Researcher: The binder covers a β-strand and the face of a neighbouring helix on the target, an HTH asnC-type domain-containing protein from Candidatus Thorarchaeota.

The target sequence is: MKLNSIRNASVGPETLNGKAKLDDLDLAILRELQEECRTPLQEIAERVGAAVSTVHYRVKRLEREGVIEGYHAKINPEKMDLEYITAIRVSADYASGYYSVIGDELAKIPGVWAVYLVLGDYDFLVLTRSKDREEFLKIIDNAIQVKGLKKTSTQVVAKLIKEDPRLVF

The starting minibinder, 76 residues long, is: MKAELTEEQAFEASDLQYEAFFQIEEDGDYDLANAFGYVAVQVYGGKAYFNAEVADPDYIDEIEAIFDEIVAEVRQ

Backbone model:
């Protein structure tokens, strides 16, 4: 009883069936980390109104359960000359293999940063980023060689208006 | 409008079509800029195609002239 009371104060909702269940404190911590992940935990704790030890435990749990998948520097693509962006609509020949195999092969191509299986007139939406047309041609050549790929229709992105990896919650 | 090109030529042509659009827009010719439609490079049957459409048929002659000039440029 007393042990459980102490544990409840430091522990958020338990995982159910491998899916994390997040409470309001977890969400507040995630919002702070998403704005600046190098903020010291003491400062986060002050902002969210919790003990530092509680925030520390919650962050470790969020990491362990895969809610926080990792931490990355946000790099400005313009400063790296990575401004050639394309959207590729990919049609695949179902008889040549399973869609999951084709999608996995597309996902392995360097410069491909997103692959979506879609339903309709084509099967995959593939997003790429590279330095220029010359580097992109290597990406599209690799994509065309994927077994089962039938057709690509590529639009070069004319202007990047917004790309924000932060989630809204 | 559709032109068979090499893969490299087709993507170069697509880039030039976008450059033309941005220049026209910067010059303030918004009616002509808005007449630019779908632009894509398609690859199928072992061949590559540069595709461009006209969104406003009142400007079809102007857009076709731009398309033809670009295709001629990349074929050089």
């Amino acid at each position: 009883m007393k042990l459980n009371s102490i544990r409840n104060a430091s522990v958020g909702p338990e995982t159910l069936n491998g899916k994390a269940k997040l409470d309001d404190l977890d969400l507040a911590i995630l919002r702070e980390l998403q704005e600046e992940c190098r903020t010291p935990l003491q400062e986060i704790a002050e902002r969210v109104g919790a003990a530092v030890s509680t925030v520390h435990y919650r962050v470790k749990r969020l990491e362990r359960e895969g809610v926080i998948e990792g931490y990355h520097a946000k790099i400005n693509p313009e400063k790296m000359d990575l401004e050639y962006i394309t959207a590729i609509r990919v049609s695949a020949d179902y008889a040549s293999g399973y869609y999951s195999v084709i999608g996995d092969e597309l996902a392995k191509i360097p410069g491909v940063w997103a692959v979506y299986l879609v339903l309709g007139d084509y099967d995959f939406l593939v997003l790429t980023r590279s330095k220029d047309r010359e580097e992109f041609l290597k990406i599209i050549d690799n994509a065309i060689q994927v077994k089962g790929l039938k057709k690509t229709s590529t639009q070069v992105v004319a202007k990047l208006i917004k790309e924000d990896p932060r989630l809204v919650f | 409008m559709k032109a068979e090109l090499t893969e490299e030529q087709a993507f170069e042509a697509s880039d030039l079509q976008y450059e033309a659009f941005f220049q026209i827009e910067e010059d303030g010719d918004y009616d002509l800029a808005n007449a630019f439609g779908y632009v894509a490079v398609q690859v199928y049957g072992g061949k590559a195609y540069f595709n461009a459409e006209v969104a406003d048929p009142d400007y079809i002659d102007e857009i076709e002239a731009i398309f033809d000039e670009i295709v001629a440029e990349v074929r050089q």

How do they meet?

Modeller: Every structure and outcome here is a computed prediction, untested by experiment. The binder's second strand pairs with the target strand through backbone hydrogen bonds to T152 and T154. Its first helix lies across the target's R133, F136 and L137, and reaches target Y84, V156 and A158. Each design is compared with the reference, the best so far, which is initially the starting sequence.

Researcher: What does Y18I do, in the binder's first helix?

Modeller: It ranks about the same and is not kept. Tyrosine rests against target V156 and A158 and hydrogen-bonds to the V156 backbone. Isoleucine loses that bond but touches both residues, and binder F11 gains a contact with V156. Nonpolar packing may offset the lost bond.

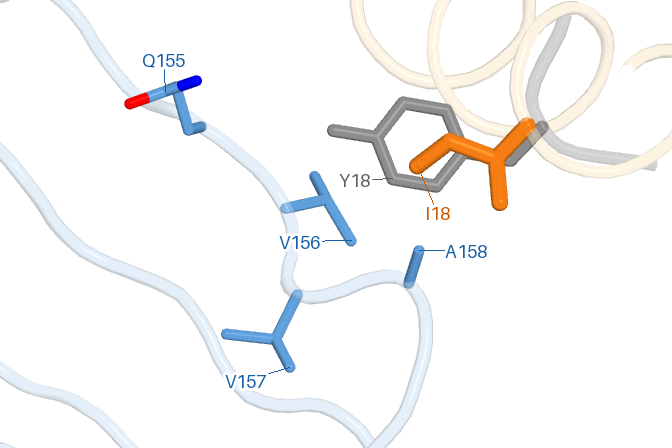
Y18I beside target V156 and A158, with the old side chain in gray, the new one in orange and target residues in blue. Only one of the repeated predictions is pictured each time, with dashes for its possible hydrogen bonds; the description keeps to bonds found in a majority of the models.

Researcher: And D15Y, a turn earlier in that helix?

Modeller: Predicted affinity falls. The aspartate forms a salt bridge with target R133 and lies against target Y84, to which it also hydrogen-bonds. Tyrosine has no reliable pose, so the cause is an inference: it removes the negative charge and puts a large ring where a short side chain fits.

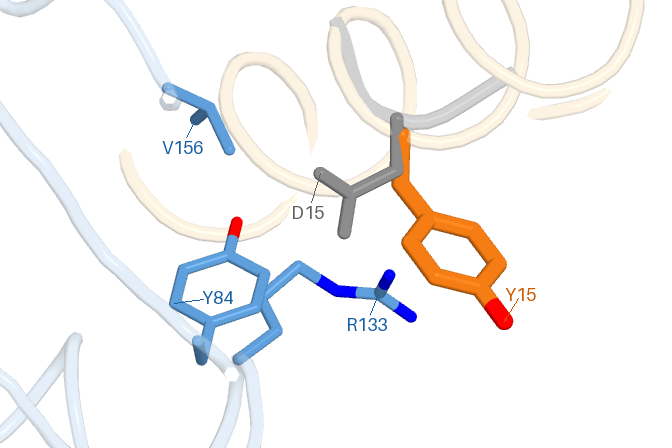
D15Y laid onto the reference pose, with target Y84, R133 and V156.

Researcher: How does Y38H fare, on the binder's second strand?

Modeller: It comes out level, so the reference stands. Y38 hydrogen-bonds to target R89 and S153 and leans on target Q155, whereas the shorter histidine only grazes Q155. The contacts don't explain why this costs so little, though exposed hydrogen bonds often add little because water competes for them.

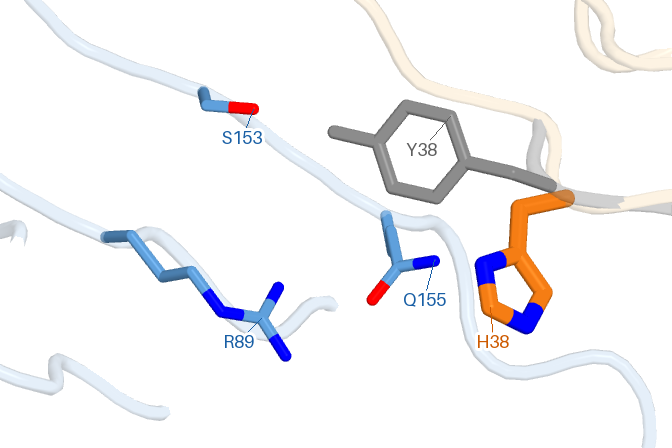
Y38H with target R89, S153 and Q155.

Researcher: What about E12Q, in the first helix?

Modeller: The ranking is essentially unchanged, and E12 stays. Both glutamate and glutamine sit against target R133, and the design gains a backbone hydrogen bond from binder V39 to target Q155. The charge at position 12 seems dispensable, despite the arginine beside it.

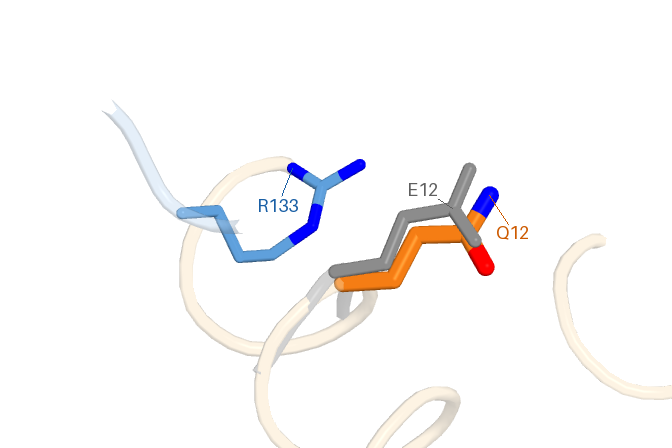
E12Q next to target R133.

Researcher: What happens with V41S, in the second strand?

Modeller: It is predicted to weaken binding. V41 pairs backbone to backbone with target T154, and the serine design cannot be placed with confidence. Serine has the same backbone groups, but β-branched valine favors a strand more, so it may help hold them in position.

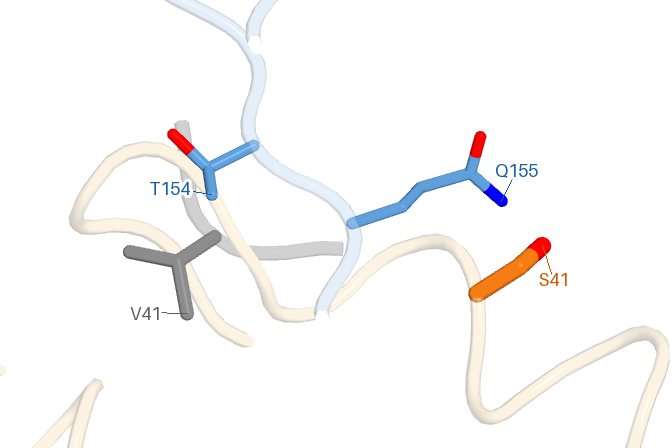
V41S laid onto the reference pose, with target T154 and Q155.

Researcher: And F11W, in the first helix?

Modeller: That design ranks worse. F11 nestles among target R133, F136, L137 and T154, bridging the target's helix and strand. The placement of tryptophan is uncertain, but its double ring is plausibly too large for this space.

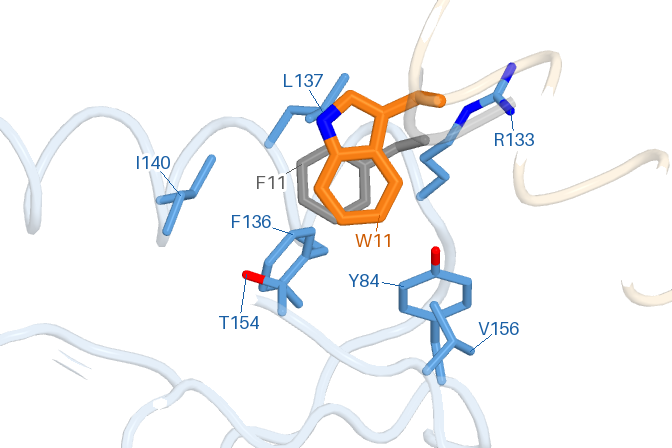
F11W among target R133, F136, L137, I140, T154 and V156.

Researcher: How does D15F compare with the reference?

Modeller: It comes out behind, with no dependable pose. Phenylalanine can supply neither the salt bridge to target R133 nor the hydrogen bond to target Y84. Together with D15Y, this suggests that the site prefers a small acid to an aromatic ring, although size and charge change together in both.

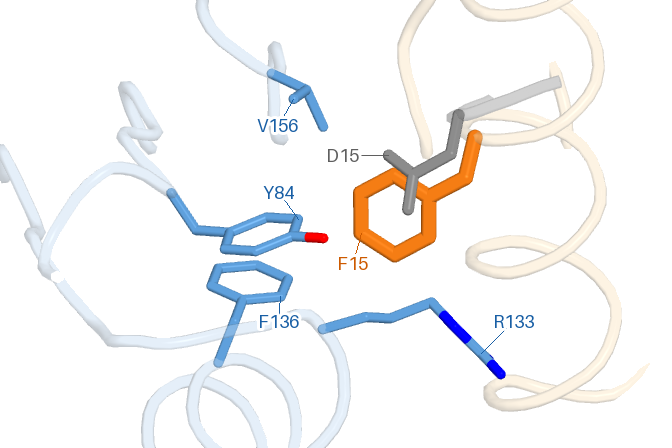
D15F with target Y84, R133, F136 and V156.

Researcher: What does the prediction say about Y18F?

Modeller: It ranks worse. Removing the hydroxyl rules out the hydrogen bond to the backbone of target V156, and the ring's position is unresolved. Yet isoleucine loses the same bond without penalty. Perhaps a ring needs that tether here, while a compact aliphatic side chain fits without it.

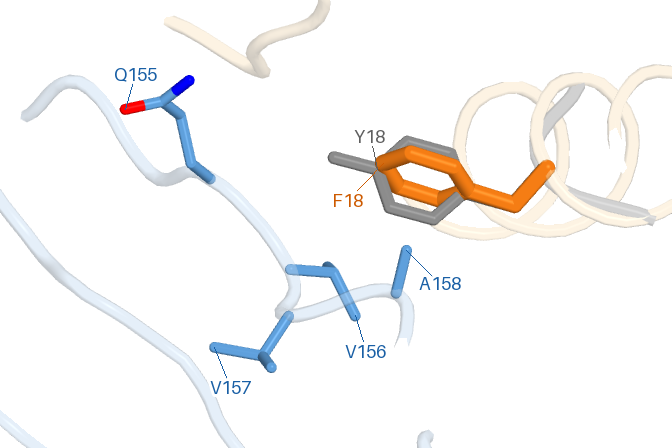
Y18F alongside target Q155, V156, V157 and A158.

Researcher: What about E7L, near the beginning of the first helix?

Modeller: Predicted affinity rises, and this design becomes the reference. E7 sits close to target D141, placing two negative charges together. Leucine removes that pairing and packs against target L137. Relief of repulsion and the new hydrophobic contact may both contribute, and this mutation cannot separate them.

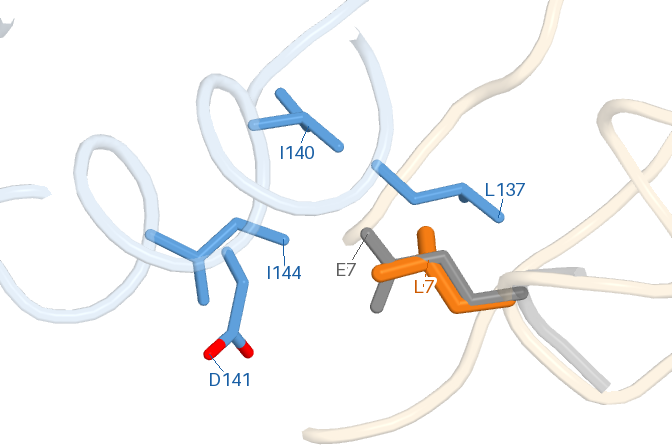
E7L with target L137, I140, D141 and I144.

Researcher: With L7 in place, what does F11W do?

Modeller: It ranks far worse. In this reference, F11 touches target I140 and V156 as well as R133, F136, L137 and T154. Tryptophan again finds no convincing pose. Losing in both backgrounds supports the idea that phenylalanine already fills the available room.

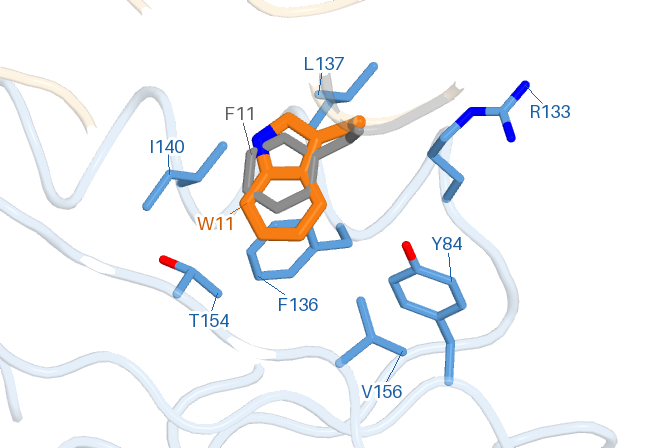
F11W with target Y84, R133, F136, L137, I140, T154 and V156.

Researcher: And L7W?

Modeller: It comes out far behind, so leucine stays. L7 lies against target L137, while the prediction cannot settle where tryptophan goes. Both are uncharged, so avoiding repulsion from target D141 is apparently not enough. Size or shape probably matters too.

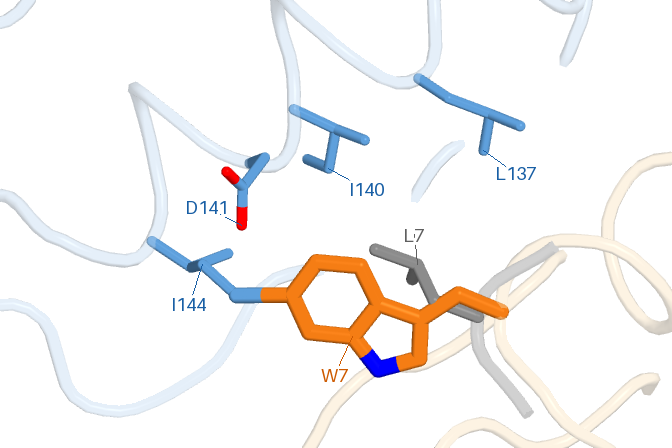
L7W beside target L137, I140, D141 and I144.

Researcher: How does V43I do, on the second strand?

Modeller: Predicted affinity holds about steady, and valine is retained. V43 touches target I144 and shares a backbone hydrogen bond with target T152. Isoleucine preserves both and, with its extra carbon, reaches target I140, but the added contact brings no evident benefit.

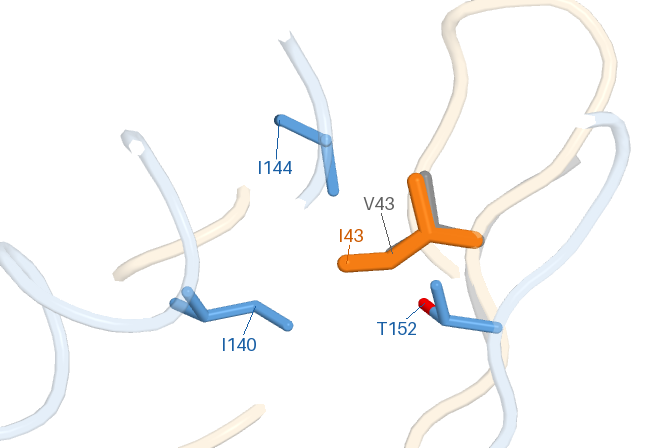
V43I with target I140, I144 and T152.

Researcher: What does Y18I do in the reference that carries L7?

Modeller: Here it ranks better and is carried forward alongside E7L. As before, isoleucine gives up the hydrogen bond to the target V156 backbone and keeps the packing with V156 and A158, nonpolar partners that should suit it. These contacts don't explain why the same exchange is neutral in the starting design. Its value appears to depend on the rest of the binder, which differs only at position 7.

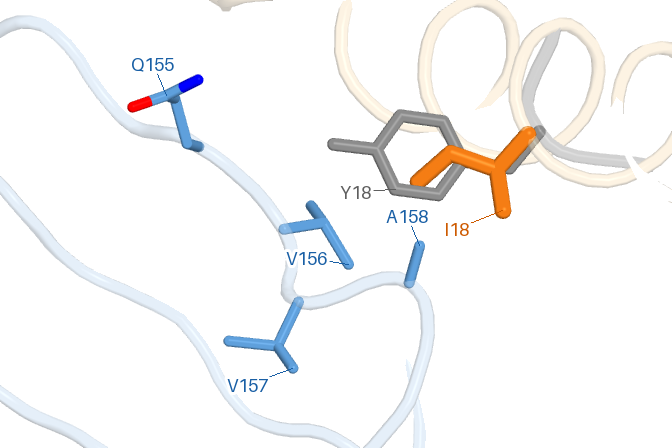
Y18I with target Q155, V156, V157 and A158.

Researcher: And Q42D, on the second strand?

Modeller: It is predicted to strengthen binding, and the reference now includes it. Glutamine rests against target K151 and S153. Aspartate keeps the K151 contact and makes a hydrogen bond to S153. A negative charge may also suit the nearby lysine, though no salt bridge is modelled. The backbone bond from binder V39 to target Q155 appears too, but it accompanies E12Q without any gain, so it is a less persuasive explanation.

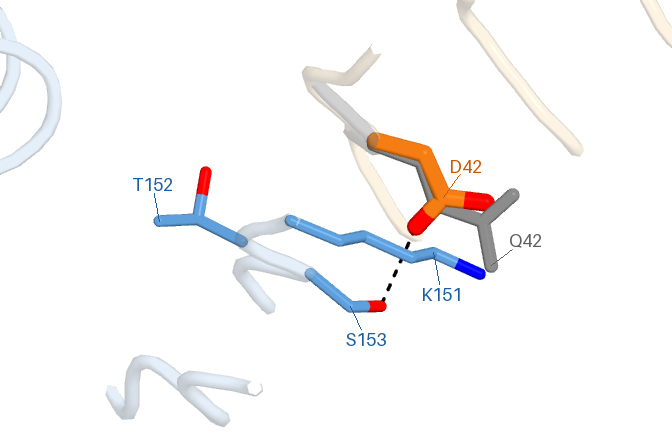
Q42D beside target K151, T152 and S153.

Researcher: What about V43I with L7, I18 and D42 all present?

Modeller: The design comes out behind, and V43 stays. Isoleucine again adds target I140 while keeping the I144 contact and the backbone bond to T152, so the contacts don't account for the drop. In neither background does touching more of the target improve the ranking.

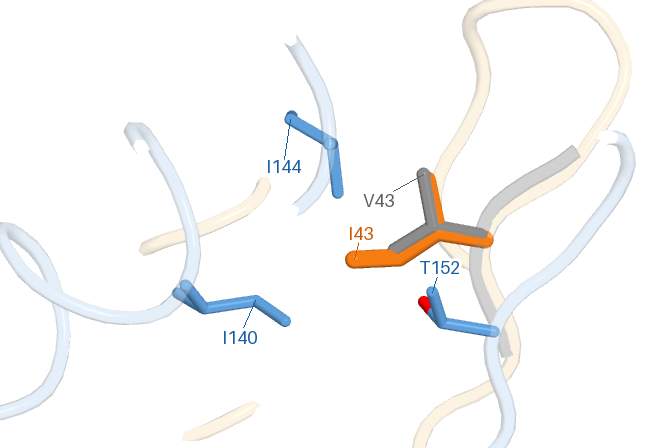
V43I alongside target I140, I144 and T152.

Researcher: Which design ranks best overall?

Modeller: The one carrying E7L/Y18I/Q42D. It ranks far better than the start, and its interface is predicted with confidence.

Its sequence is: MKAELTLEQAFEASDLQIEAFFQIEEDGDYDLANAFGYVAVDVYGGKAYFNAEVADPDYIDEIEAIFDEIVAEVRQ

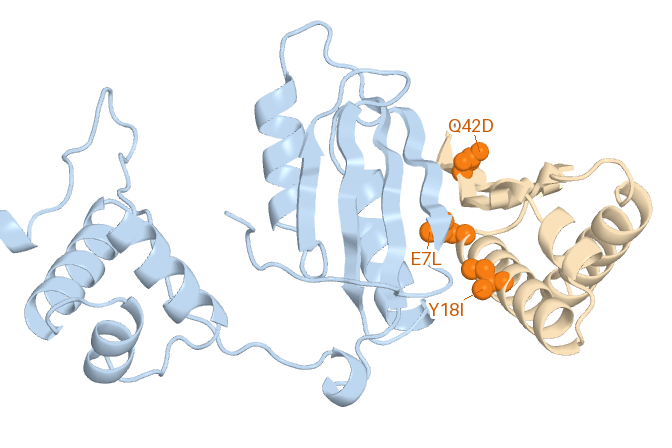
The whole complex, with the target in pale blue, the binder in pale orange and the side chains of E7L/Y18I/Q42D as orange spheres.

Researcher: What does this target want from a binder?

Modeller: On the binder's helix, the predictions favor phenylalanine at position 11, in the hydrophobic patch around target F136, L137 and I140, and aspartate at 15, facing target Y84 and R133. Isoleucine suits position 18, beside target V156 and A158, at least once L7 is present. Position 7 favors leucine over an acid near target D141. Its contact with target L137 is absent from the final model, so removing the like charge may be the more lasting benefit.

On the binder's strand, they favor backbone pairing with target T154 and T152 through valines at 41 and 43, with aspartate at 42 to meet target S153 and K151. Binder positions 12 and 38 look more tolerant, on the evidence of one mutation each.

The predictions argue against tryptophan at 7 or 11, aromatic rings at 15, phenylalanine at 18 and serine at 41, and they give no reason to enlarge V43 to isoleucine.